The target is a HIT family protein: MLHRSHQPADYQCPFCELVQGLPFSQDNLCAPTDLIYQTELVAAIMACDGFGNYGGHAMIIPTAHLEALYDLDDATGAAIMKETKRVALAMKLAWNPEGTSTRQHNEPAGNQHVWHYHQHVFPRYHDDQLYQQLRHRVSVEDRARKAQELRRALFSPEHPEPLQASDLVR

The starting antibody Fv, numbered sequentially along each chain: VH: QVQLVQSGAEVKKPGASVKVSCKASGYTFTDYYINWMRQAPGQGLEWMGWILPSNGRTTYADKFQGRVTFTLDTSISTAYMELSRLRSDDTAVYYCAREDAYTDGLDYWGQGTLVTVSS VL: DVVMTQSPLSLPVTLGQPASISCRSSQSLNLIVRFTFLHWYLQKPGQSPQLLIYLASYRASGVPDRFSGSGSGTDFTLKISRVEAEDVGVYYCMQNLEHPFTFGQGTKLEIK

Folding the sequences together gives this model.
């Protein structure tokens, strides 16, 4: 193995709890309204933390507990990129950002803090200095509104590849 | 104390336009979608579309595309619905309603505005 | 478009008796884990509609506990355990998952 697992023994993964609808462990900062939608292989969720004054952003995660990039199989990796694109386009419809960015972190040296793969998707604005901003907690209420706005855009006929009932679990 | 208050009843001739206002109070206007519905006399509810006051983004039901326009004046917490090229079958009570992000339901409705289209 | 079909369309009920209204959607409304985008509204005579039940089974604020919603997927039910005079009106189910948002035809509840 060229890499090692960093998650603790008995890890209570906050993203698995959210996706599976389990009771949240004491340290889980997610809210049920953070789950934007779920396909067979991936889920889109609101991030608990934001940067600067943008409010929340979204993350694309595998539904299976896969710790880092190195653990993705090809089908899951492809599904993550497909849904990343869908969410980025939904952001363009919902919020009219001037651009979008993606970020993904692996291992402690790579700034990973939750041991479940997550690809961040950010709305971007000219001179927003995203990479220089401090992290802050976004309220559950603000995240719920942002999630609703993304869902409306995801199902909009104006979206180039809108979500349909047949795309979603179960 | 959430409240949506709509403008008064209107009588119009075919081919005219009507603009209905919906003034919100008791909450942060820009935080919630406003949906528009109508109800013809003795008939059920029909969804016309929504507007998001924070950015002015709209969606219209296909049936009304090209005839309906939703607008805002955020300085007075007011949404507007304008319907053009009126026909007699546009006679209805028109409603605005707030859409809540937690319930996803239309939790507060305006009192309705009767628009009568007759020659 | 998602078609919402209610039955019955007319529901005469004796005061104090239960009532049940069915709503069926042409597509599944269970599209997010634990959330079903189906809502029930009551329009009392001469009034605007009011939200009764959201997300298939949750009562809106101020709605009495004699009202309950159930169902998932495509088949949904609104129940009133004991009908009171103030329950008279037209009941609508509504989906807001897919555009256009659509309502059922309405069920007119009347006292016999």
């Amino acid at each position: 193995m060229l890499h090692r697992s960093h998650q603790p023994a008995d890890y209570q993964c906050p993203f698995c709890e959210l996706v599976q609808g389990l009771p949240f462990s004491q340290d889980n900062l997610c809210a049920p309204t953070d789950l934007i939608y779920q396909t067979e292989l991936v889920a889109a969720i609101m991030a608990c933390d934001g940067f600067g004054n943008y409010g929340g952003h979204a993350m694309i995660i595998p539904t299976a507990h896969l710790e880092a990039l190195y653990d993705l199989d090809d089908a899951t990796g492809a599904a993550i990129m497909k849904e990343t694109k869908r969410v980025a386009l939904a952001m363009k419809l919902a919020w009219n950002p001037e651009g979008t960015s993606t970020r993904q972190h692996n291992e402690p040296a790579g700034n990973q803090h939750v041991w479940h793969y997550h690809q961040h998707v950010f709305p971007r604005y000219h001179d927003d200095q995203l990479y220089q901003q401090l992290r802050h907690r976004v309220s559950v209420e603000d995240r719920a509104r942002k999630a609703q706005e993304l869902r409306r855009a995801l199902f909009s006929p104006e979206h180039p590849e809108p979500l349909q009932a047949s795309d979603l679990v179960r | 104390q959430v409240q949506l208050v709509q403008s008064g009843a209107e009588v119009k001739k075919p081919g005219a336009s009507v603009k209905v206002s919906c003034k919100a109070s008791g909450y942060t206007f820009t935080d919630y979608y406003i949906n528009w519905m109508r109800q013809a006399p003795g008939q059920g509810l029909e969804w016309m579309g929504w507007i998001l006051p924070s950015n002015g983004r709209t969606t219209y039901a296909d049936k009304f595309q090209g005839r309906v326009t939703f607008t805002l004046d955020t300085s007075i917490s007011t949404a507007y619905m304008e319907l053009s090229r009126l026909r007699s079958d546009d006679t209805a009570v028109y409603y605005c309603a707030r859409e809540d992000a937690y319930t996803d339901g239309l939790d507060y409705w305006g009192q309705g505005t009767l628009v009568t289209v007759s020659s | 478009d998602v078609v919402m079909t209610q039955s019955p369309l007319s529901l005469p009920v004796t005061l104090g008796q239960p009532a049940s209204i069915s709503c069926r959607s042409s597509q599944s409304l269970n599209l997010i884990v634990r959330f079903t985008f189906l809502h029930w509204y009551l329009q009392k005579p001469g009034q605007s509609p009011q939200l009764l039940i959201y997300l298939a089974s949750y009562r809106a604020s101020g709605v009495p506990d004699r009202f309950s919603g159930s169902g998932s997927g495509t088949d949904f039910t609104l129940k009133i355990s004991r009908v009171e005079a103030e329950d008279v009106g037209v009941y609508y189910c509504m989906q807001n998952l897919e555009h256009p948002f659509t309502f059922g035809q309405g069920t007119k509840l009347e006292i016999k």

All structures and binding effects described here come from computation, not measurement.

## Design 1

Predict the consequence of heavy S54H for target engagement. The serine, in CDR-H2, only grazes target E149.

Prediction: Probably no change in engagement. Histidine rests against E149 and hydrogen-bonds to it, but these added contacts bring no evident benefit. The working design keeps serine.

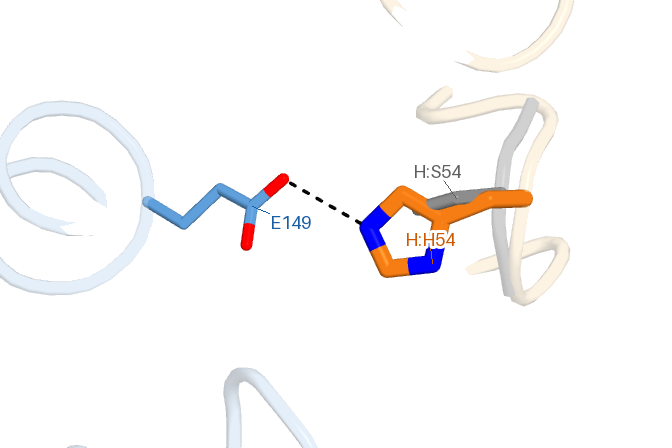
Heavy S54H beside target E149, with the old side chain gray, the new one orange and target residues blue. Only one of the repeated predictions is pictured each time, with dashes for its possible hydrogen bonds; the discussion ignores those that don't recur across predictions.

## Design 2

Categorise heavy D31Y+E99Q+A101L: affinity-enhancing, affinity-reducing or affinity-neutral. D31 in CDR-H1 forms a salt bridge with target R145. In CDR-H3, E99 pairs with target R152 and hydrogen-bonds to Q148, while A101 touches target A144, R145 and Q148.

Prediction: Expected to be affinity-reducing, so none is kept. The new side chains cannot be placed reliably. Losing both salt bridges is a plausible cause, though no single replacement can be blamed.

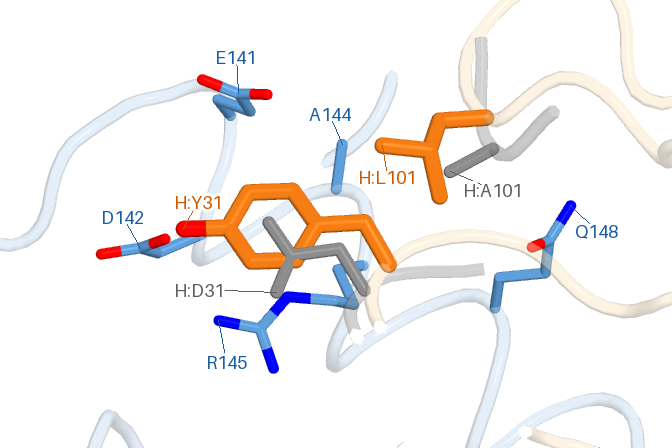
Heavy D31Y+A101L near target A144, R145 and Q148.

## Design 3

Is heavy D104E expected to keep, gain or lose binding? This CDR-H3 aspartate scarcely reaches target Q148, R151 and R152.

Prediction: Likely to gain binding. Glutamate hydrogen-bonds to Q148 and forms a salt bridge with R151, probably because its extra methylene brings the same charge within reach. It joins the working design.

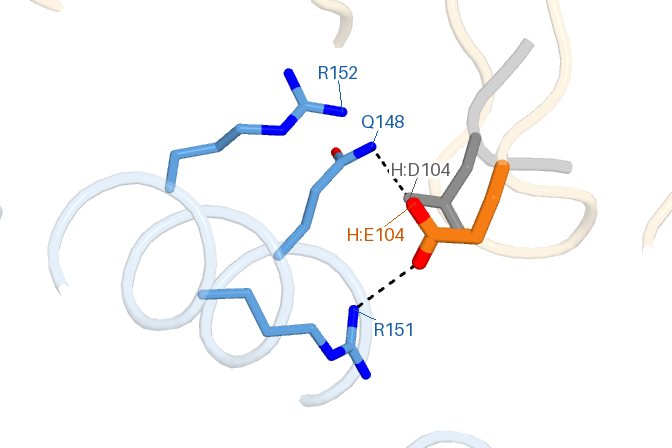
Heavy D104E with target Q148, R151 and R152.

## Design 4

Is heavy A101Y predicted to strengthen or weaken binding? The alanine sits against a target helix at A144, R145 and Q148.

Prediction: Predicted to strengthen it, and the replacement is kept. Tyrosine retains those contacts and hydrogen-bonds to R145, while neighbouring heavy D100 and Y102 gain hydrogen bonds to target Q148 and E141, respectively. The ring may cover the helix more fully and steady the loop.

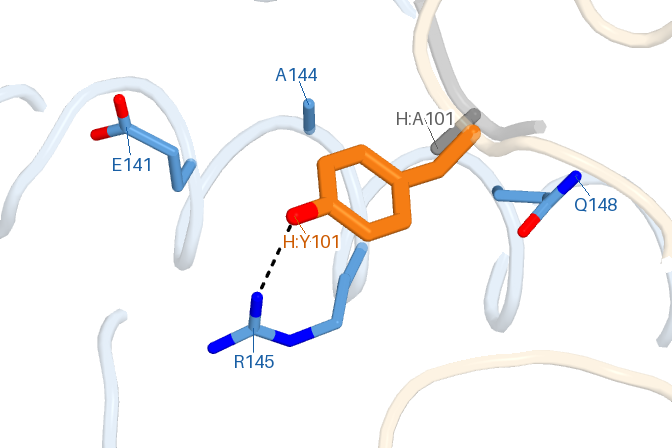
Heavy A101Y against target E141, A144, R145 and Q148.

## Design 5

Answer with up, down or flat: how does heavy Y33N affect binding? This CDR-H1 tyrosine lies across target Q148, E149 and R152.

Prediction: Predicted binding goes sharply down, so tyrosine stays. Where asparagine would sit is uncertain, but it is probably too small to replace a ring against this helix.

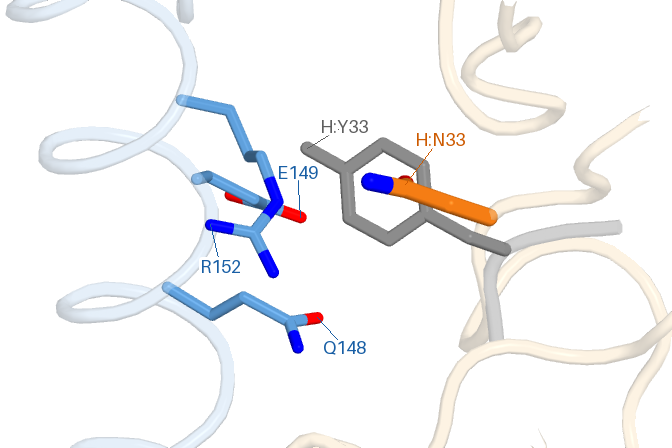
Heavy Y33N with target Q148, E149 and R152.

## Design 6

Predict the consequence of heavy Y102F for target engagement. The CDR-H3 tyrosine touches target E141 and hydrogen-bonds to it.

Prediction: Probably stronger engagement. Phenylalanine gives up the hydrogen bond but nestles against target V140, E141 and A144, suggesting that this partly nonpolar patch prefers a ring without a hydroxyl. Light L31 and I32 also gain contact with target L168 and Q38, respectively. The replacement carries forward.

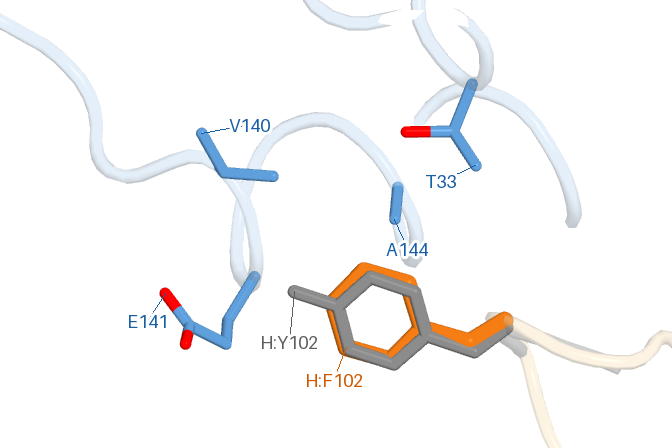
Heavy Y102F among target T33, V140, E141 and A144.

## Design 7

Categorise heavy Y101A: affinity-enhancing, affinity-reducing or affinity-neutral. The tyrosine now covers target E141, A144, R145 and Q148.

Prediction: Computed to be affinity-reducing. Alanine no longer reaches E141, heavy D100 loses its backbone hydrogen bond to target Q148, and heavy E104 loses a salt bridge to target R152. Tyrosine appears to support its neighbours, and it stays.

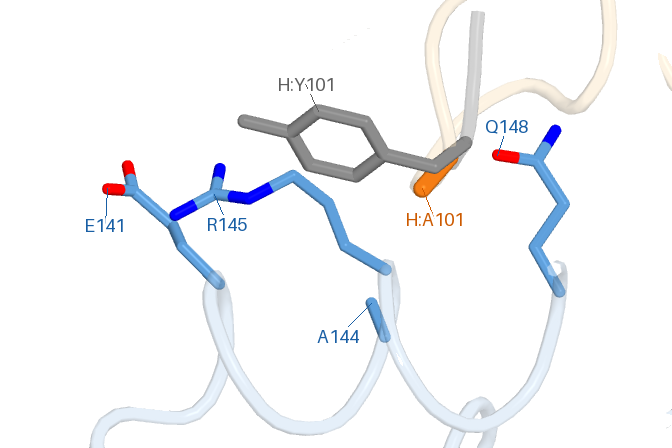
Heavy Y101A against target E141, A144, R145 and Q148.

## Design 8

Would you expect light E98F to keep, gain or lose binding? This CDR-L3 glutamate touches target F155 and A165 and hydrogen-bonds to the A165 backbone.

Prediction: Likely to gain binding. Phenylalanine contacts both residues without the hydrogen bond. Their nonpolar side chains presumably suit a broad ring better than a charge. The working design adopts it.

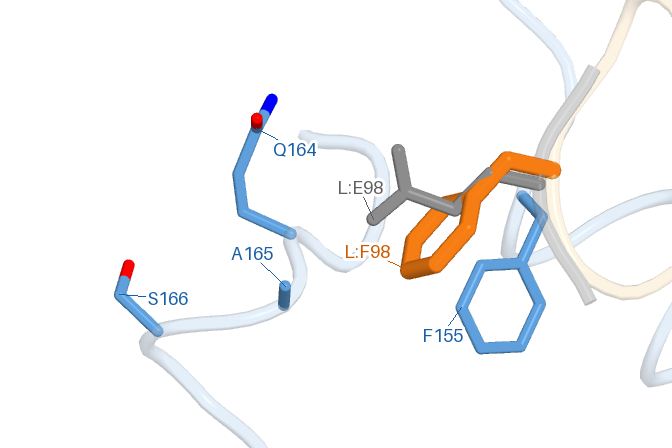
Light E98F near target F155, Q164 and A165.

## Design 9

Is heavy W50E predicted to strengthen or weaken binding? The CDR-H2 tryptophan leans on target R152.

Prediction: Neither; predicted binding stays about the same. Glutamate keeps that contact and adds a salt bridge to R152, while heavy Y33 loses touch with target E149. Charge pairing may simply offset the loss of the ring. Tryptophan remains.

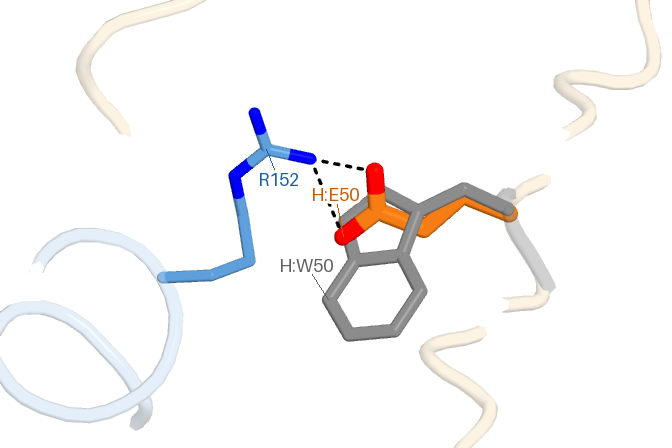
Heavy W50E beside target R152.

## Design 10

Up, down or flat: how does light F98N affect binding? The phenylalanine rests on target F155 and A165.

Prediction: Modelled binding goes down. Asparagine hardly reaches either residue, consistent with this patch favouring a large nonpolar partner. The working design keeps phenylalanine.

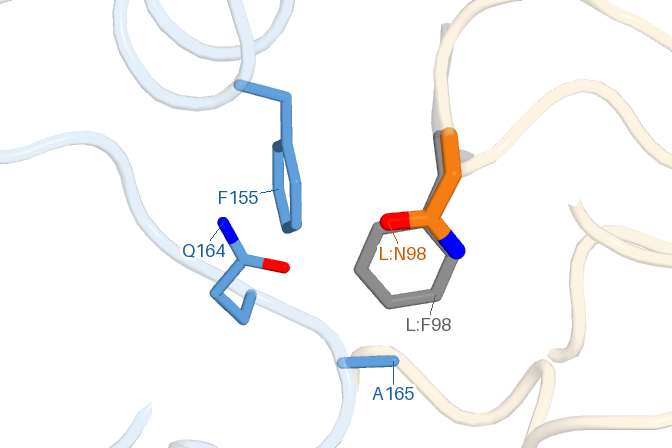
Light F98N near target F155, Q164 and A165.

## Design 11

Predict the consequence of heavy Y33H for target engagement. The tyrosine spans target Q148, E149 and R152.

Prediction: Probably no change in engagement, and the replacement is not adopted. Histidine touches Q148 and hydrogen-bonds to it, and the light N96 backbone gains a hydrogen bond to target R152. Unlike asparagine, histidine preserves a flat ring, which may be why it is tolerated.

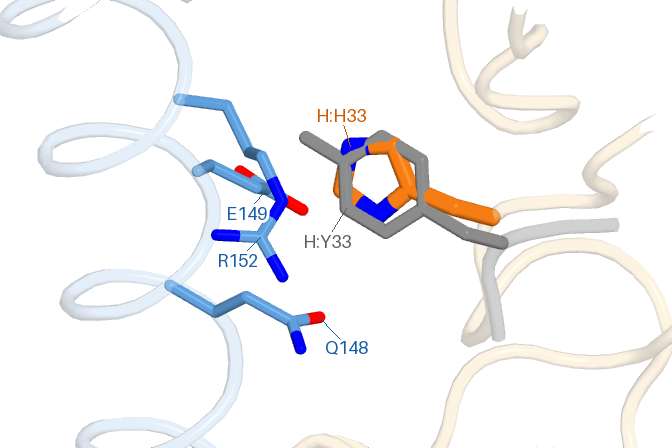
Heavy Y33H with target Q148, E149 and R152.

## Design 12

Categorise heavy Y33F + light L31A+R34Y: affinity-enhancing, affinity-reducing or affinity-neutral. Heavy Y33 contacts target Q148, E149 and R152. In CDR-L1, L31 touches target Y37, R151, F155 and L168, while R34 meets target P32 and hydrogen-bonds to the L18 backbone.

Prediction: Expected to be affinity-enhancing, and all three carry forward. Heavy F33 keeps the tyrosine's contacts. The backbones of light A31 and V33 hydrogen-bond to target Q38. Light Y34 lies against target L18, G21, P32 and L35 and hydrogen-bonds to the E17 and L18 backbones. CDR-L1 may now fit more closely, but the replacements' contributions cannot be separated.

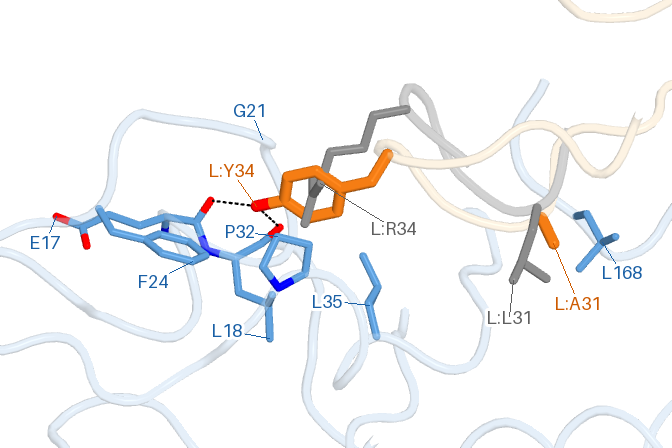
Light L31A+R34Y among target E17, L18, G21, P32, L35 and L168.

## Design 13

Is heavy F33H+E99S + light Y34N expected to keep, gain or lose binding? Heavy F33 and E99 both engage target Q148 and R152, and light Y34 occupies the patch around target L18 and P32.

Prediction: Likely to lose binding by a wide margin, leaving the working design unchanged. No dependable structure emerges. Since histidine alone is tolerated at heavy position 33 in an earlier design, suspicion falls on removing the heavy E99 charge, the light Y34 ring, or both.

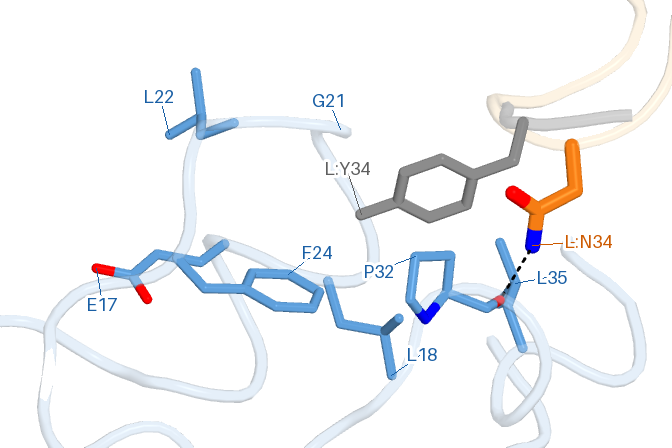
Light Y34N among target E17, L18, G21, P32 and L35.

## Design 14

Is heavy R57Y + light V33T+F37M predicted to strengthen or weaken binding? R57 in CDR-H2 hydrogen-bonds to the target L93 backbone and pairs with E158. In CDR-L1, V33 contacts target Q20, G21 and Q38, and F37 touches target R151.

Prediction: Neither; predicted binding stays about the same, and none is kept. Heavy Y57 touches target L93, A94 and A153 and hydrogen-bonds to S156. Light T33 hydrogen-bonds to target Q38 and the V19 backbone, and light M37 still meets target R151. Light A31 loses its bond to target Q38, so gains and losses may cancel.

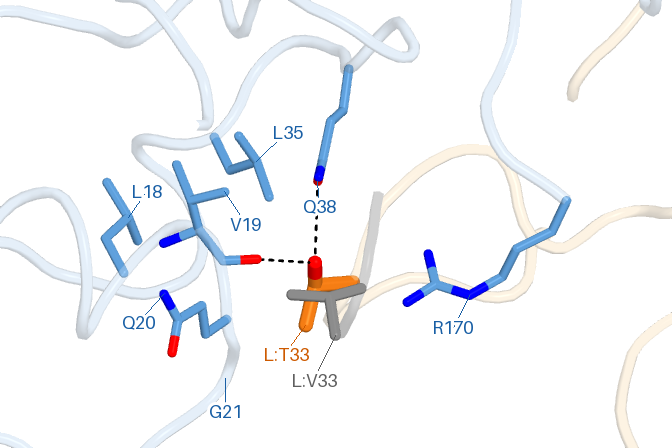
Light V33T near target V19, Q20, G21 and Q38.

## Design 15

Up, down or flat: how does light S28L affect binding? This CDR-L1 serine just brushes target R170.

Prediction: Computed binding is flat, so serine stays. Leucine settles against R170, but light Q27 and V33 lose contact with target A165 and G21, respectively, perhaps an even trade.

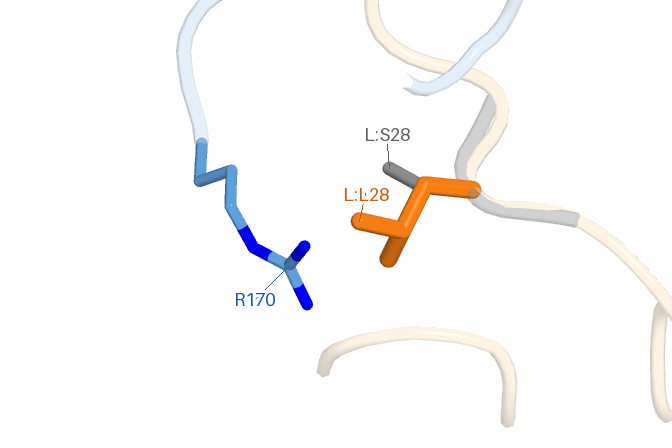
Light S28L beside target R170.

## What the predictions favour

The best design carries heavy Y33F+A101Y+Y102F+D104E and light L31A+R34Y+E98F. Its interface is modelled with confidence, and it is predicted to bind far better than the start: VH: QVQLVQSGAEVKKPGASVKVSCKASGYTFTDYFINWMRQAPGQGLEWMGWILPSNGRTTYADKFQGRVTFTLDTSISTAYMELSRLRSDDTAVYYCAREDYFTEGLDYWGQGTLVTVSS VL: DVVMTQSPLSLPVTLGQPASISCRSSQSLNAIVYFTFLHWYLQKPGQSPQLLIYLASYRASGVPDRFSGSGSGTDFTLKISRVEAEDVGVYYCMQNLFHPFTFGQGTKLEIK

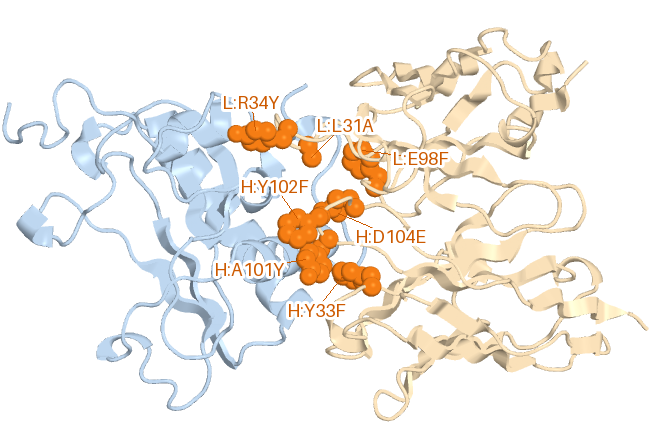
The final complex, with the target pale blue, the binder pale orange and side chains that differ from the start as orange spheres.

Along the target helix from V140 to F155, the predictions favour acids and rings. Heavy D31, E99 and E104 pair with the target's arginines, with glutamate's reach preferred at 104. A ring at heavy 33, tyrosine at heavy 101 and phenylalanine at heavy 102 cover the helix, and phenylalanine at light 98 suits target F155 and A165. Light A31 and Y34 engage target Q38 and the L18 patch, though their support comes only from combined replacements.

The predictions argue against shrinking the rings at heavy 33, heavy 101 or light 98 to small side chains and, less certainly, against neutralising heavy D31 or E99. Extra contacts from heavy 50, heavy 54 or light 28 bring no predicted gain by themselves.